# Mutating an antibody Fv against a Devosia DUF6894 protein

The target was a DUF6894 domain-containing protein from an unclassified Devosia.

Target sequence: MPRFFFDISEDDKTVVDPDGHELPSVQKAHEEAVRTTSELSMDTACTTKAHAVKVAVSDASHHLICTTNVSFDPGEIDI

Starting Fv, numbered sequentially along each chain: VH: QVQLQESGPGLVKPSETLSLTCTVSGFSVSDYDNHWVRQAPGKGLEWLGVIYSSGSTYYNTPFTSRLTISVDTSKNQFSLKLSSVTAADTAVYYCARGEGTYIAHWGQGTLVTVSS VL: EIVLTQSPDFQSVTPKEKVTITCRASQSILKLVHWYQQKPDQSPKLLIKHASELDSGIPSRFSGSGSGTDFTLTINSLEAEDAATYYCQQSYDEPLTFGQGTKLEIK

In silico complex, binder last:
Amino acid sequence: MPRFFFDISEDDKTVVDPDGHELPSVQKAHEEAVRTTSELSMDTACTTKAHAVKVAVSDASHHLICTTNVSFDPGEIDI
Amino acid sequence: QVQLQESGPGLVKPSETLSLTCTVSGFSVSDYDNHWVRQAPGKGLEWLGVIYSSGSTYYNTPFTSRLTISVDTSKNQFSLKLSSVTAADTAVYYCARGEGTYIAHWGQGTLVTVSS
Amino acid sequence: EIVLTQSPDFQSVTPKEKVTITCRASQSILKLVHWYQQKPDQSPKLLIKHASELDSGIPSRFSGSGSGTDFTLTINSLEAEDAATYYCQQSYDEPLTFGQGTKLEIK
Repeated sequence: MPRFFFDISEDDKTVVDPDGHELPSVQKAHEEAVRTTSELSMDTACTTKAHAVKVAVSDASHHLICTTNVSFDPGEIDI
Repeated sequence: QVQLQESGPGLVKPSETLSLTCTVSGFSVSDYDNHWVRQAPGKGLEWLGVIYSSGSTYYNTPFTSRLTISVDTSKNQFSLKLSSVTAADTAVYYCARGEGTYIAHWGQGTLVTVSS
Repeated sequence: EIVLTQSPDFQSVTPKEKVTITCRASQSILKLVHWYQQKPDQSPKLLIKHASELDSGIPSRFSGSGSGTDFTLTINSLEAEDAATYYCQQSYDEPLTFGQGTKLEIK
């Protein structure tokens, strides 16, 4: 299986994936990035503050394949 | 410098097994994904399969029952075996090294003819 | 699985002209399209990776574009040495697949 690297940014903080993960294809890596972004956004959804989650997927040559992003805006009081 | 060279018999009888070896230099065969691609005379490129650096394989659908790709790290080689060949398997066979998600380096190719 | 359809199959072109070759994928594949040049009796040679990135040593008259399902290879000022067959290839999902090829000839 090919290897992919998932670098995760929450707002301004980035965690680089040093080891990578074997997945069956780019399609599966893309799907995993979407799922990871959604799960991380849900984990922080208990705040009333805006936040952003980004997952950057790279291949074994460390070339960027895709990014997935979720931005949460809790809104303001409607008048 | 990265080099790949195909070797094996140029003539194979129908129903027998086509066997090719790719000898690589400039890299360790176990550090990259390595592919086999063929091209029938006057036709386009056909991807046969890959052996990943992990040792797992993936074979193109028409070949899943006939194709074996393997690696010999001590000789820095990877190989192809295609069983039960017919005239439709006559082609130039290329070995190639992957670079992440694309194929970057190709052997010179070797013609294999399936004929009585 | 993923079918790549190139257009045209064949084109006869005059030197110095602009040439455009298209590759259409049967589903969205991000930018996971790569372009190869194959001259008669030679191995394929990588030209463009990830839809738009020139490989090292490839002349700047070659360019690529596209995302999703529609991709283009452009030769901005055709040279005589560009007479070849051109293939697109996808790496979004296994099995890896090639387009059927586009043969360019020089008038």

All structures and effects on binding here are a prediction model's presumably reasonable guesses, not measurements.

## Round 1: VH Y52I, G100R and T101N

VH Y52 in CDR-H2 rested against target M1 and P2. In CDR-H3, the backbones of VH G100 and T101 hydrogen-bonded to target S61 and D59, respectively, and T101 also packed against target D59 and I65. The predicted effect was strongly negative, and the starting design remained the template. No reliable pose emerged, so the responsible mutation could not be identified.

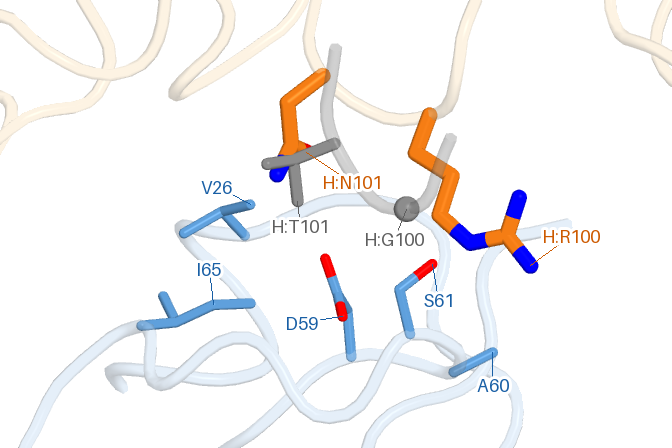
VH G100R and T101N near target V26, D59, A60, S61 and I65, with old side chains gray, new ones orange and target residues blue. Dashes in these pictures mark polar contacts in a single prediction; the text goes by what most predictions agree on, which may be fewer bonds.

## Round 2: VH D33N and VL E53T

VH D33 in CDR-H1 had no steady target contact, while VL E53 in CDR-L2 packed against and hydrogen-bonded to target H63. The calculation heavily disfavored the pair and could not place the variant confidently. Threonine may have been too short to reach the histidine, though an indirect effect of D33N was also possible.

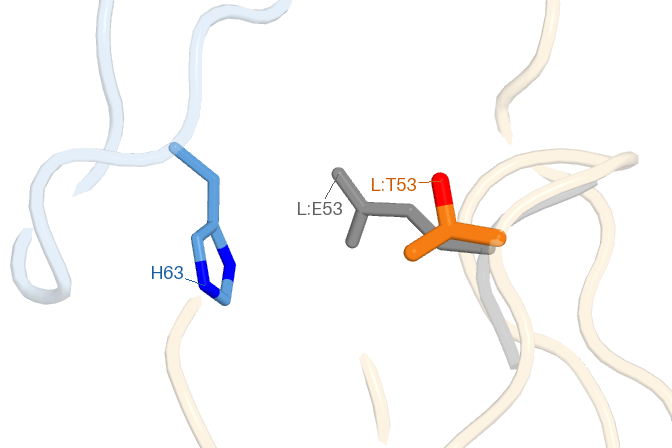
VL E53T beside target H63.

## Round 3: VH Y52F and VL Y92E

VH Y52 touched target M1 and P2. VL Y92 in CDR-L3 lay against a target helix, holding V26 and Q27 through packing and backbone-to-backbone hydrogen bonds, and also bonding to H30. The mutations were predicted to diminish binding sharply. The pose was uncertain, but glutamate probably could not replace the ring's broad packing surface.

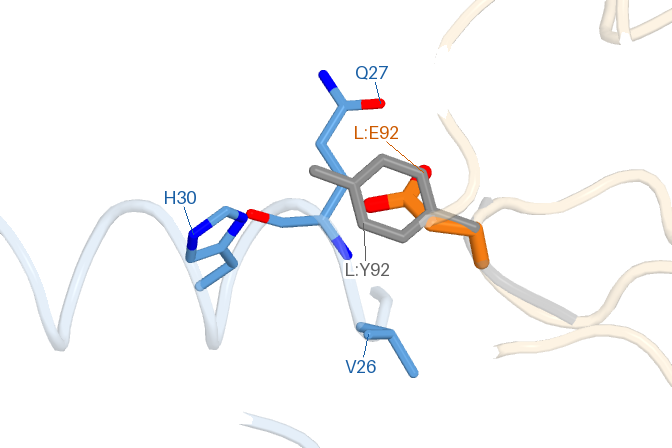
VL Y92E, overlaid on the template's pose, with target V26, Q27 and H30.

## Round 4: VH S56Y, VH T101N and VL Y92Q

VH S56 in CDR-H2 hydrogen-bonded to the backbone of target M1, VH T101 met target D59 and I65, and VL Y92 held the helix. This variant was far inferior by the score and had no dependable pose. Disturbing several anchors at once may have left too little to orient the antibody.

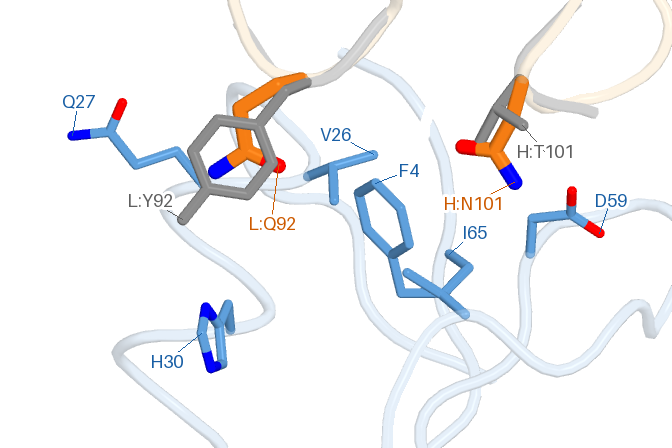
VL Y92Q and VH T101N, overlaid on the template's pose, with target F4, V26, Q27, H30, D59 and I65.

## Round 5: VH S54T, VH S56G and VL D93E

Both CDR-H2 serines hydrogen-bonded to the backbone of target M1. VL D93 in CDR-L3 bonded to target S25 and leaned on target Q27. The set was predicted to be highly deleterious, with no clear binding mode. Glycine has no hydroxyl to offer, and even a conservative lengthening from aspartate to glutamate could have misaligned a hydrogen bond.

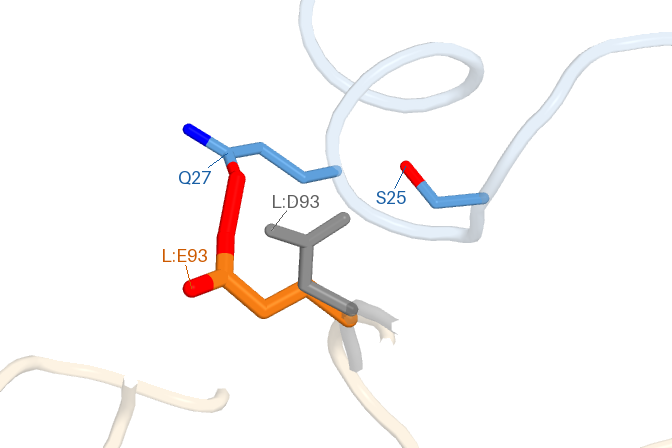
VL D93E with target S25 and Q27.

## Round 6: VH S54G and VL E94S

VH S54 bonded to the backbone of target M1, and VL E94 in CDR-L3 sat against target S25. The predicted effect was positive, and both mutations entered the template. VH G54 now only grazed target E22, as VL S94 did target P24 and S25. These lighter contacts did not explain the gain, although smaller residues may have eased crowding or the cost of burying a charge.

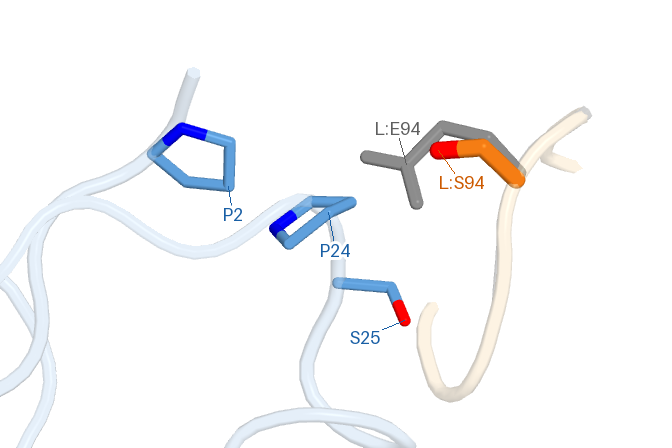
VL E94S with target P2, P24 and S25.

## Round 7: VH G54A, VH S56T and VL E53A

VH G54 brushed target E22, while VH S56 and VL E53 hydrogen-bonded to target M1 and H63, respectively. The combination was strongly disfavored by the calculation, and its pose was unresolved. Alanine could not have kept the side-chain bond to the histidine, and the added methyl groups may have crowded CDR-H2.

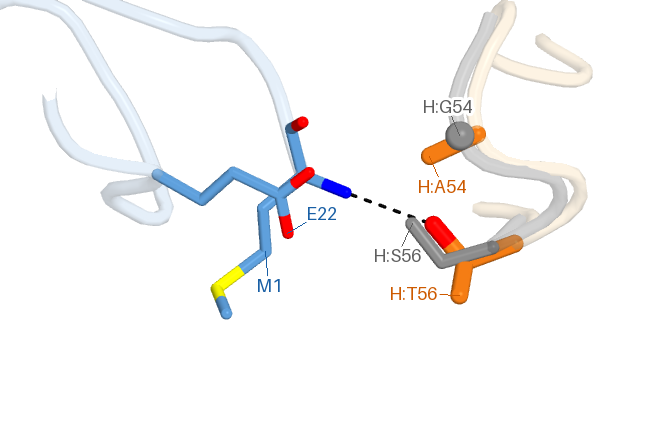
VH S56T and G54A with target M1 and E22.

## Round 8: VH E99G, VL S91I and VL S94Y

These CDR3 residues made only glancing contacts: VH E99 with target S61, VL S91 with target V26, and VL S94 with target P24 and S25. Their replacement was predicted to diminish binding greatly, leaving no trustworthy pose. A light contact need not mean spare room, and the bulkier VL residues may have displaced CDR-L3. Glycine could also have loosened CDR-H3.

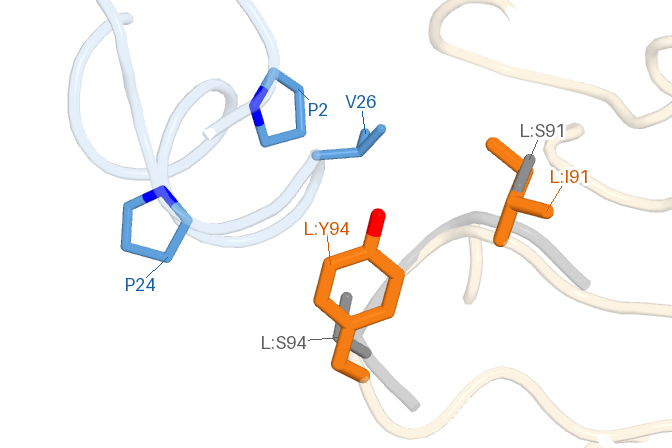
VL S94Y and S91I with target P2, P24 and V26.

## Round 9: VL L30Q, Y92E and D93F

VL L30 in CDR-L1 lay against target H30, while VL Y92 and D93 together covered target S25, V26, Q27 and H30. By the score, the variant was much inferior to the template. It could not be placed reliably, but the chemistry suggested a mismatch: packing residues became polar, while a hydrogen-bond acceptor became hydrophobic.

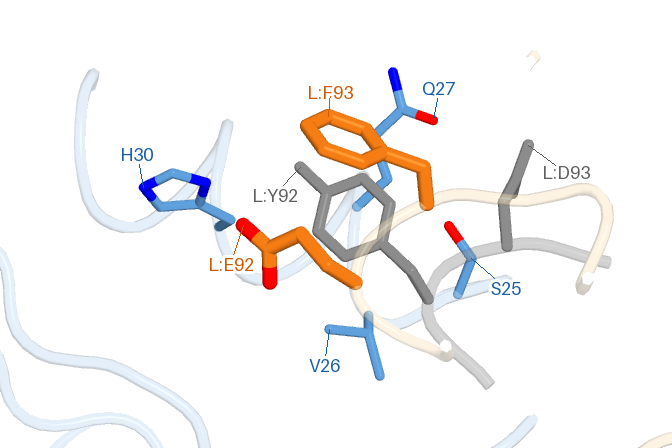
VL Y92E and D93F with target S25, V26, Q27 and H30.

## Round 10: VH G54R, VH G100A and VL Y92R

VH G54 skimmed target E22, the VH G100 backbone bonded to target S61, and VL Y92 gripped the helix. The predicted effect was severely negative, with no credible pose. Losing the tyrosine was a plausible cause, as was introducing long, charged arginines. The alanine's own contribution could not be separated.

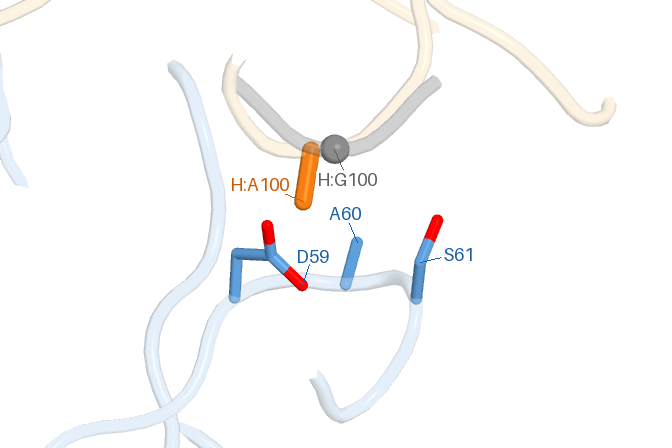
VH G100A, overlaid on the template's pose, with target D59, A60 and S61.

## Round 11: VH T101S, VL L32M and VL S94E

VH T101 met target D59 through packing and a backbone hydrogen bond. VL L32 in CDR-L1 touched target V26, and VL S94 grazed target P24 and S25. The calculation disfavored this set, so the template stood.

VH S101 hydrogen-bonded to target D59 without packing against it, VL M32 reached both target V26 and I65, and VL E94 made only the same faint contacts as serine. Losing threonine's methyl group or restoring the glutamate may have outweighed the methionine's wider reach.

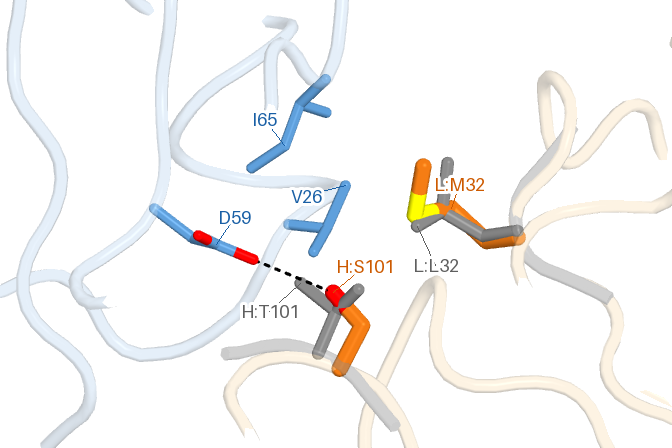
VH T101S and VL L32M with target V26, D59 and I65.

## Round 12: VH Y102V and VL L32M

VH Y102 in CDR-H3 made no lasting target contact, and VL L32 rested on target V26. The pair was predicted to boost binding and was carried forward.

VL M32 again spanned target V26 and I65. VH V102 had no steady contact either, but neighboring VH T101 gained packing against target V26 and a hydrogen bond to target D59. Flexible methionine may have fitted the hydrophobic patch better, while valine perhaps let CDR-H3 settle. Neither was tested alone.

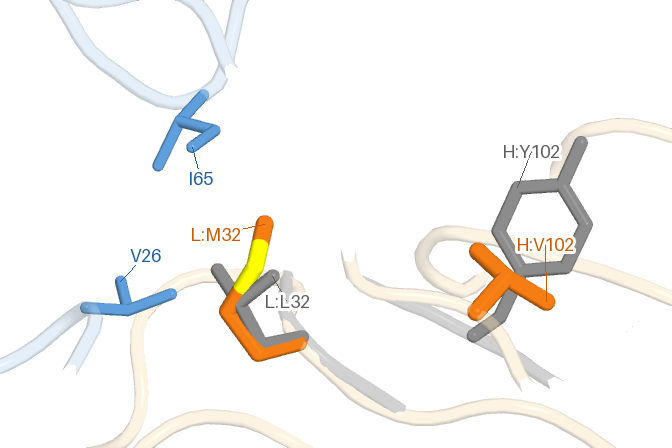
VL L32M and VH Y102V with target V26 and I65.

## Round 13: VH Y52D and VL L30T

VH Y52 covered target M1 and P2, and VL L30 touched target H30. These mutations were predicted to be very deleterious and yielded no convincing pose. Both replacements were shorter and more polar, so they probably withdrew nonpolar surface from separate parts of the interface.

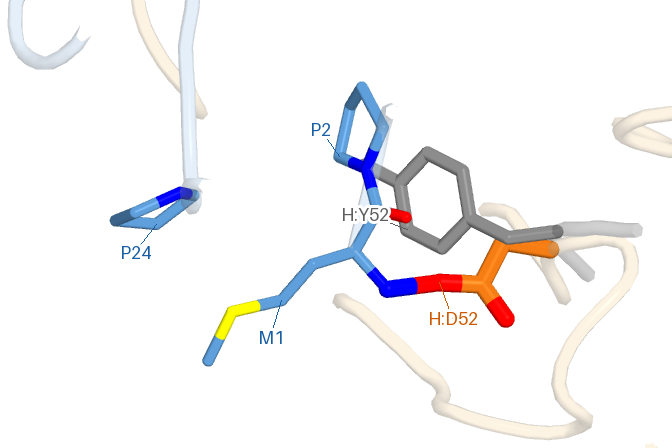
VH Y52D with target M1, P2 and P24.

## Round 14: VH G100A, VL S52T and VL L96W

In this template, VH G100 only brushed target D59, A60 and S61. Neither VL S52 in CDR-L2 nor VL L96 in CDR-L3 contacted the target consistently. The variant was superior by the score and became the template.

VH A100 packed against target D59 and A60, suggesting that its methyl group filled a small gap. VL Q27 gained a hydrogen bond to target Q27, while VH T101 lost its backbone bond to target D59. VL T52 and W96 still lacked steady contacts but might have reshaped their loops, so the credit belonged to the whole set.

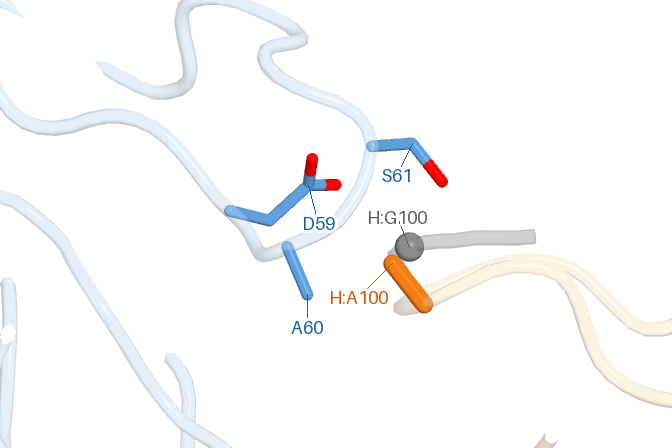
VH G100A with target D59, A60 and S61.

## Round 15: VH T101H and VL Q27V

VH T101 hydrogen-bonded to target D59, as VL Q27 in CDR-L1 did to target Q27. The calculation strongly disfavored the pair.

VH H101 touched target P2, F4, V26 and D59 but made no hydrogen bond, and VL V27 had no stable contact. VL E53 regained a bond to target H63, while VH A100 lost its packing against target A60. Broader contact apparently did not compensate for the lost polar interactions, and the ring may have shifted CDR-H3.

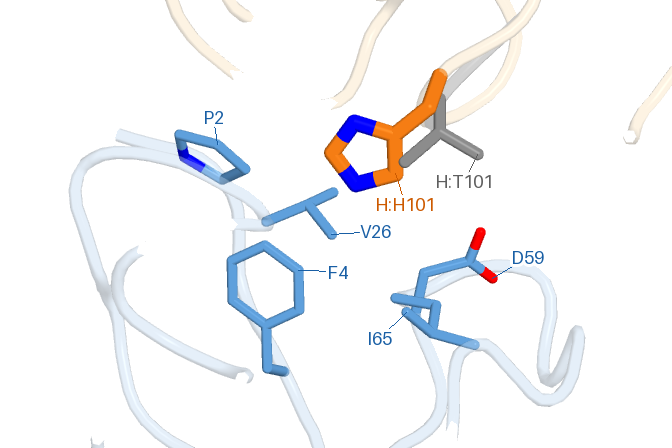
VH T101H with target P2, F4, V26, D59 and I65.

## Round 16: VL E53Y and D93T

VL E53 now scarcely reached target H63, whereas VL D93 still bonded to target S25 and lay against target Q27. The mutations were predicted to diminish binding substantially, and the pose became unclear. A carboxylate may be especially suited to the serine just before the helix, though the bulky new tyrosine could also have interfered.

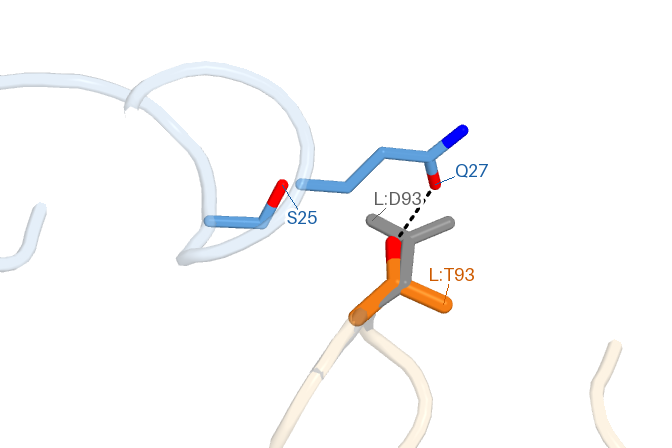
VL D93T with target S25 and Q27.

## Round 17: VH Y52E and A100G

VH Y52 packed against target M1 and P2, and VH A100 against target D59 and A60. The predicted effect was large and negative.

VH E52 touched target M1 and bonded to its backbone, but lost target P2. VH Y58 gained similar contacts with target M1, while VH S56 lost its bond there. The backbones of VH G100 and T101 again bonded to target S61 and D59, respectively. The new hydrogen bonds seemingly could not replace the packing supplied by tyrosine, alanine or both.

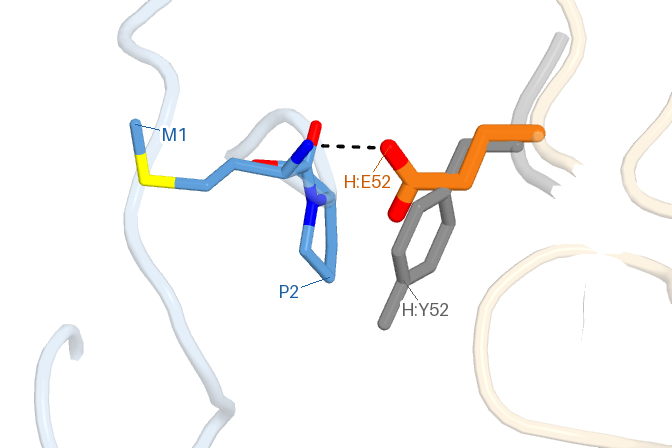
VH Y52E with target M1 and P2.

## Round 18: VL E53N and Y92V

VL E53 lightly touched target H63, and VL Y92 engaged target V26, Q27 and H30. The result was far inferior by the score, with no well-defined pose. Valine offers neither tyrosine's reach nor its hydroxyl, so hydrophobicity alone may not suffice here, although E53N could have shared the blame.

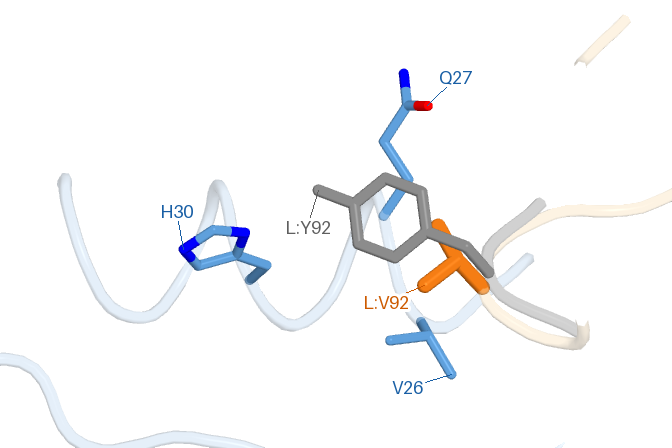
VL Y92V, overlaid on the template's pose, with target V26, Q27 and H30.

## The final design

The best design came from round 14 and carried VH S54G, G100A and Y102V with VL L32M, S52T, E94S and L96W. It was far superior to the start by the score, and its interface was predicted with moderate confidence.

Final sequence: VH: QVQLQESGPGLVKPSETLSLTCTVSGFSVSDYDNHWVRQAPGKGLEWLGVIYSGGSTYYNTPFTSRLTISVDTSKNQFSLKLSSVTAADTAVYYCARGEATVIAHWGQGTLVTVSS VL: EIVLTQSPDFQSVTPKEKVTITCRASQSILKMVHWYQQKPDQSPKLLIKHATELDSGIPSRFSGSGSGTDFTLTINSLEAEDAATYYCQQSYDSPWTFGQGTKLEIK

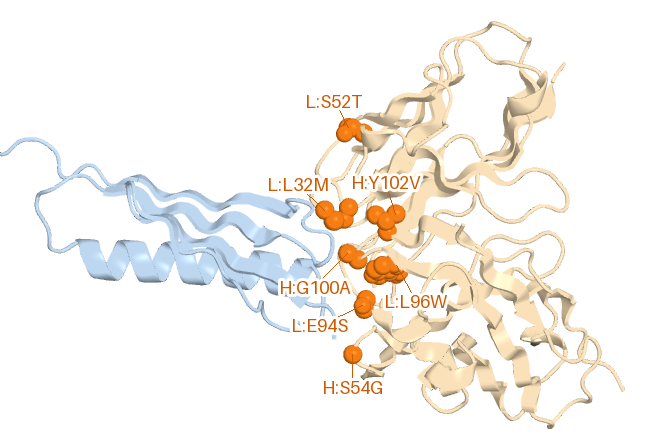
The whole final complex, with the target pale blue, the binder pale orange and side chains that differ from the start as orange spheres.

## What this target wants from a binder

Because mutations always came in groups, preferences at single positions remain inferences. Around the target's helix, the predictions favored tyrosine at VL 92 against target V26, Q27 and H30, and aspartate at VL 93 for target S25. Leucine at VL 30 packed against target H30 and C66, methionine at VL 32 spanned target V26 and I65, and glutamine at VL 27 bonded to target Q27.

At the target's N-terminus, they favored tyrosine at VH 52 for packing, serine at VH 56 for hydrogen bonding, and glycine at VH 54. The target loop around D59 suited compact residues: alanine at VH 100 and hydrogen-bonding threonine at VH 101. VL H50, never mutated, rested on target H63.

The predictions disfavored every combination that replaced either anchoring tyrosine, VL D93 or VH T101, or that put a large residue at VH 54, VH 100 or VL 94. The same held for replacing VL E53, even when its contact was faint. Overall, they favored keeping the aromatic and polar anchors while adjusting the fit around them.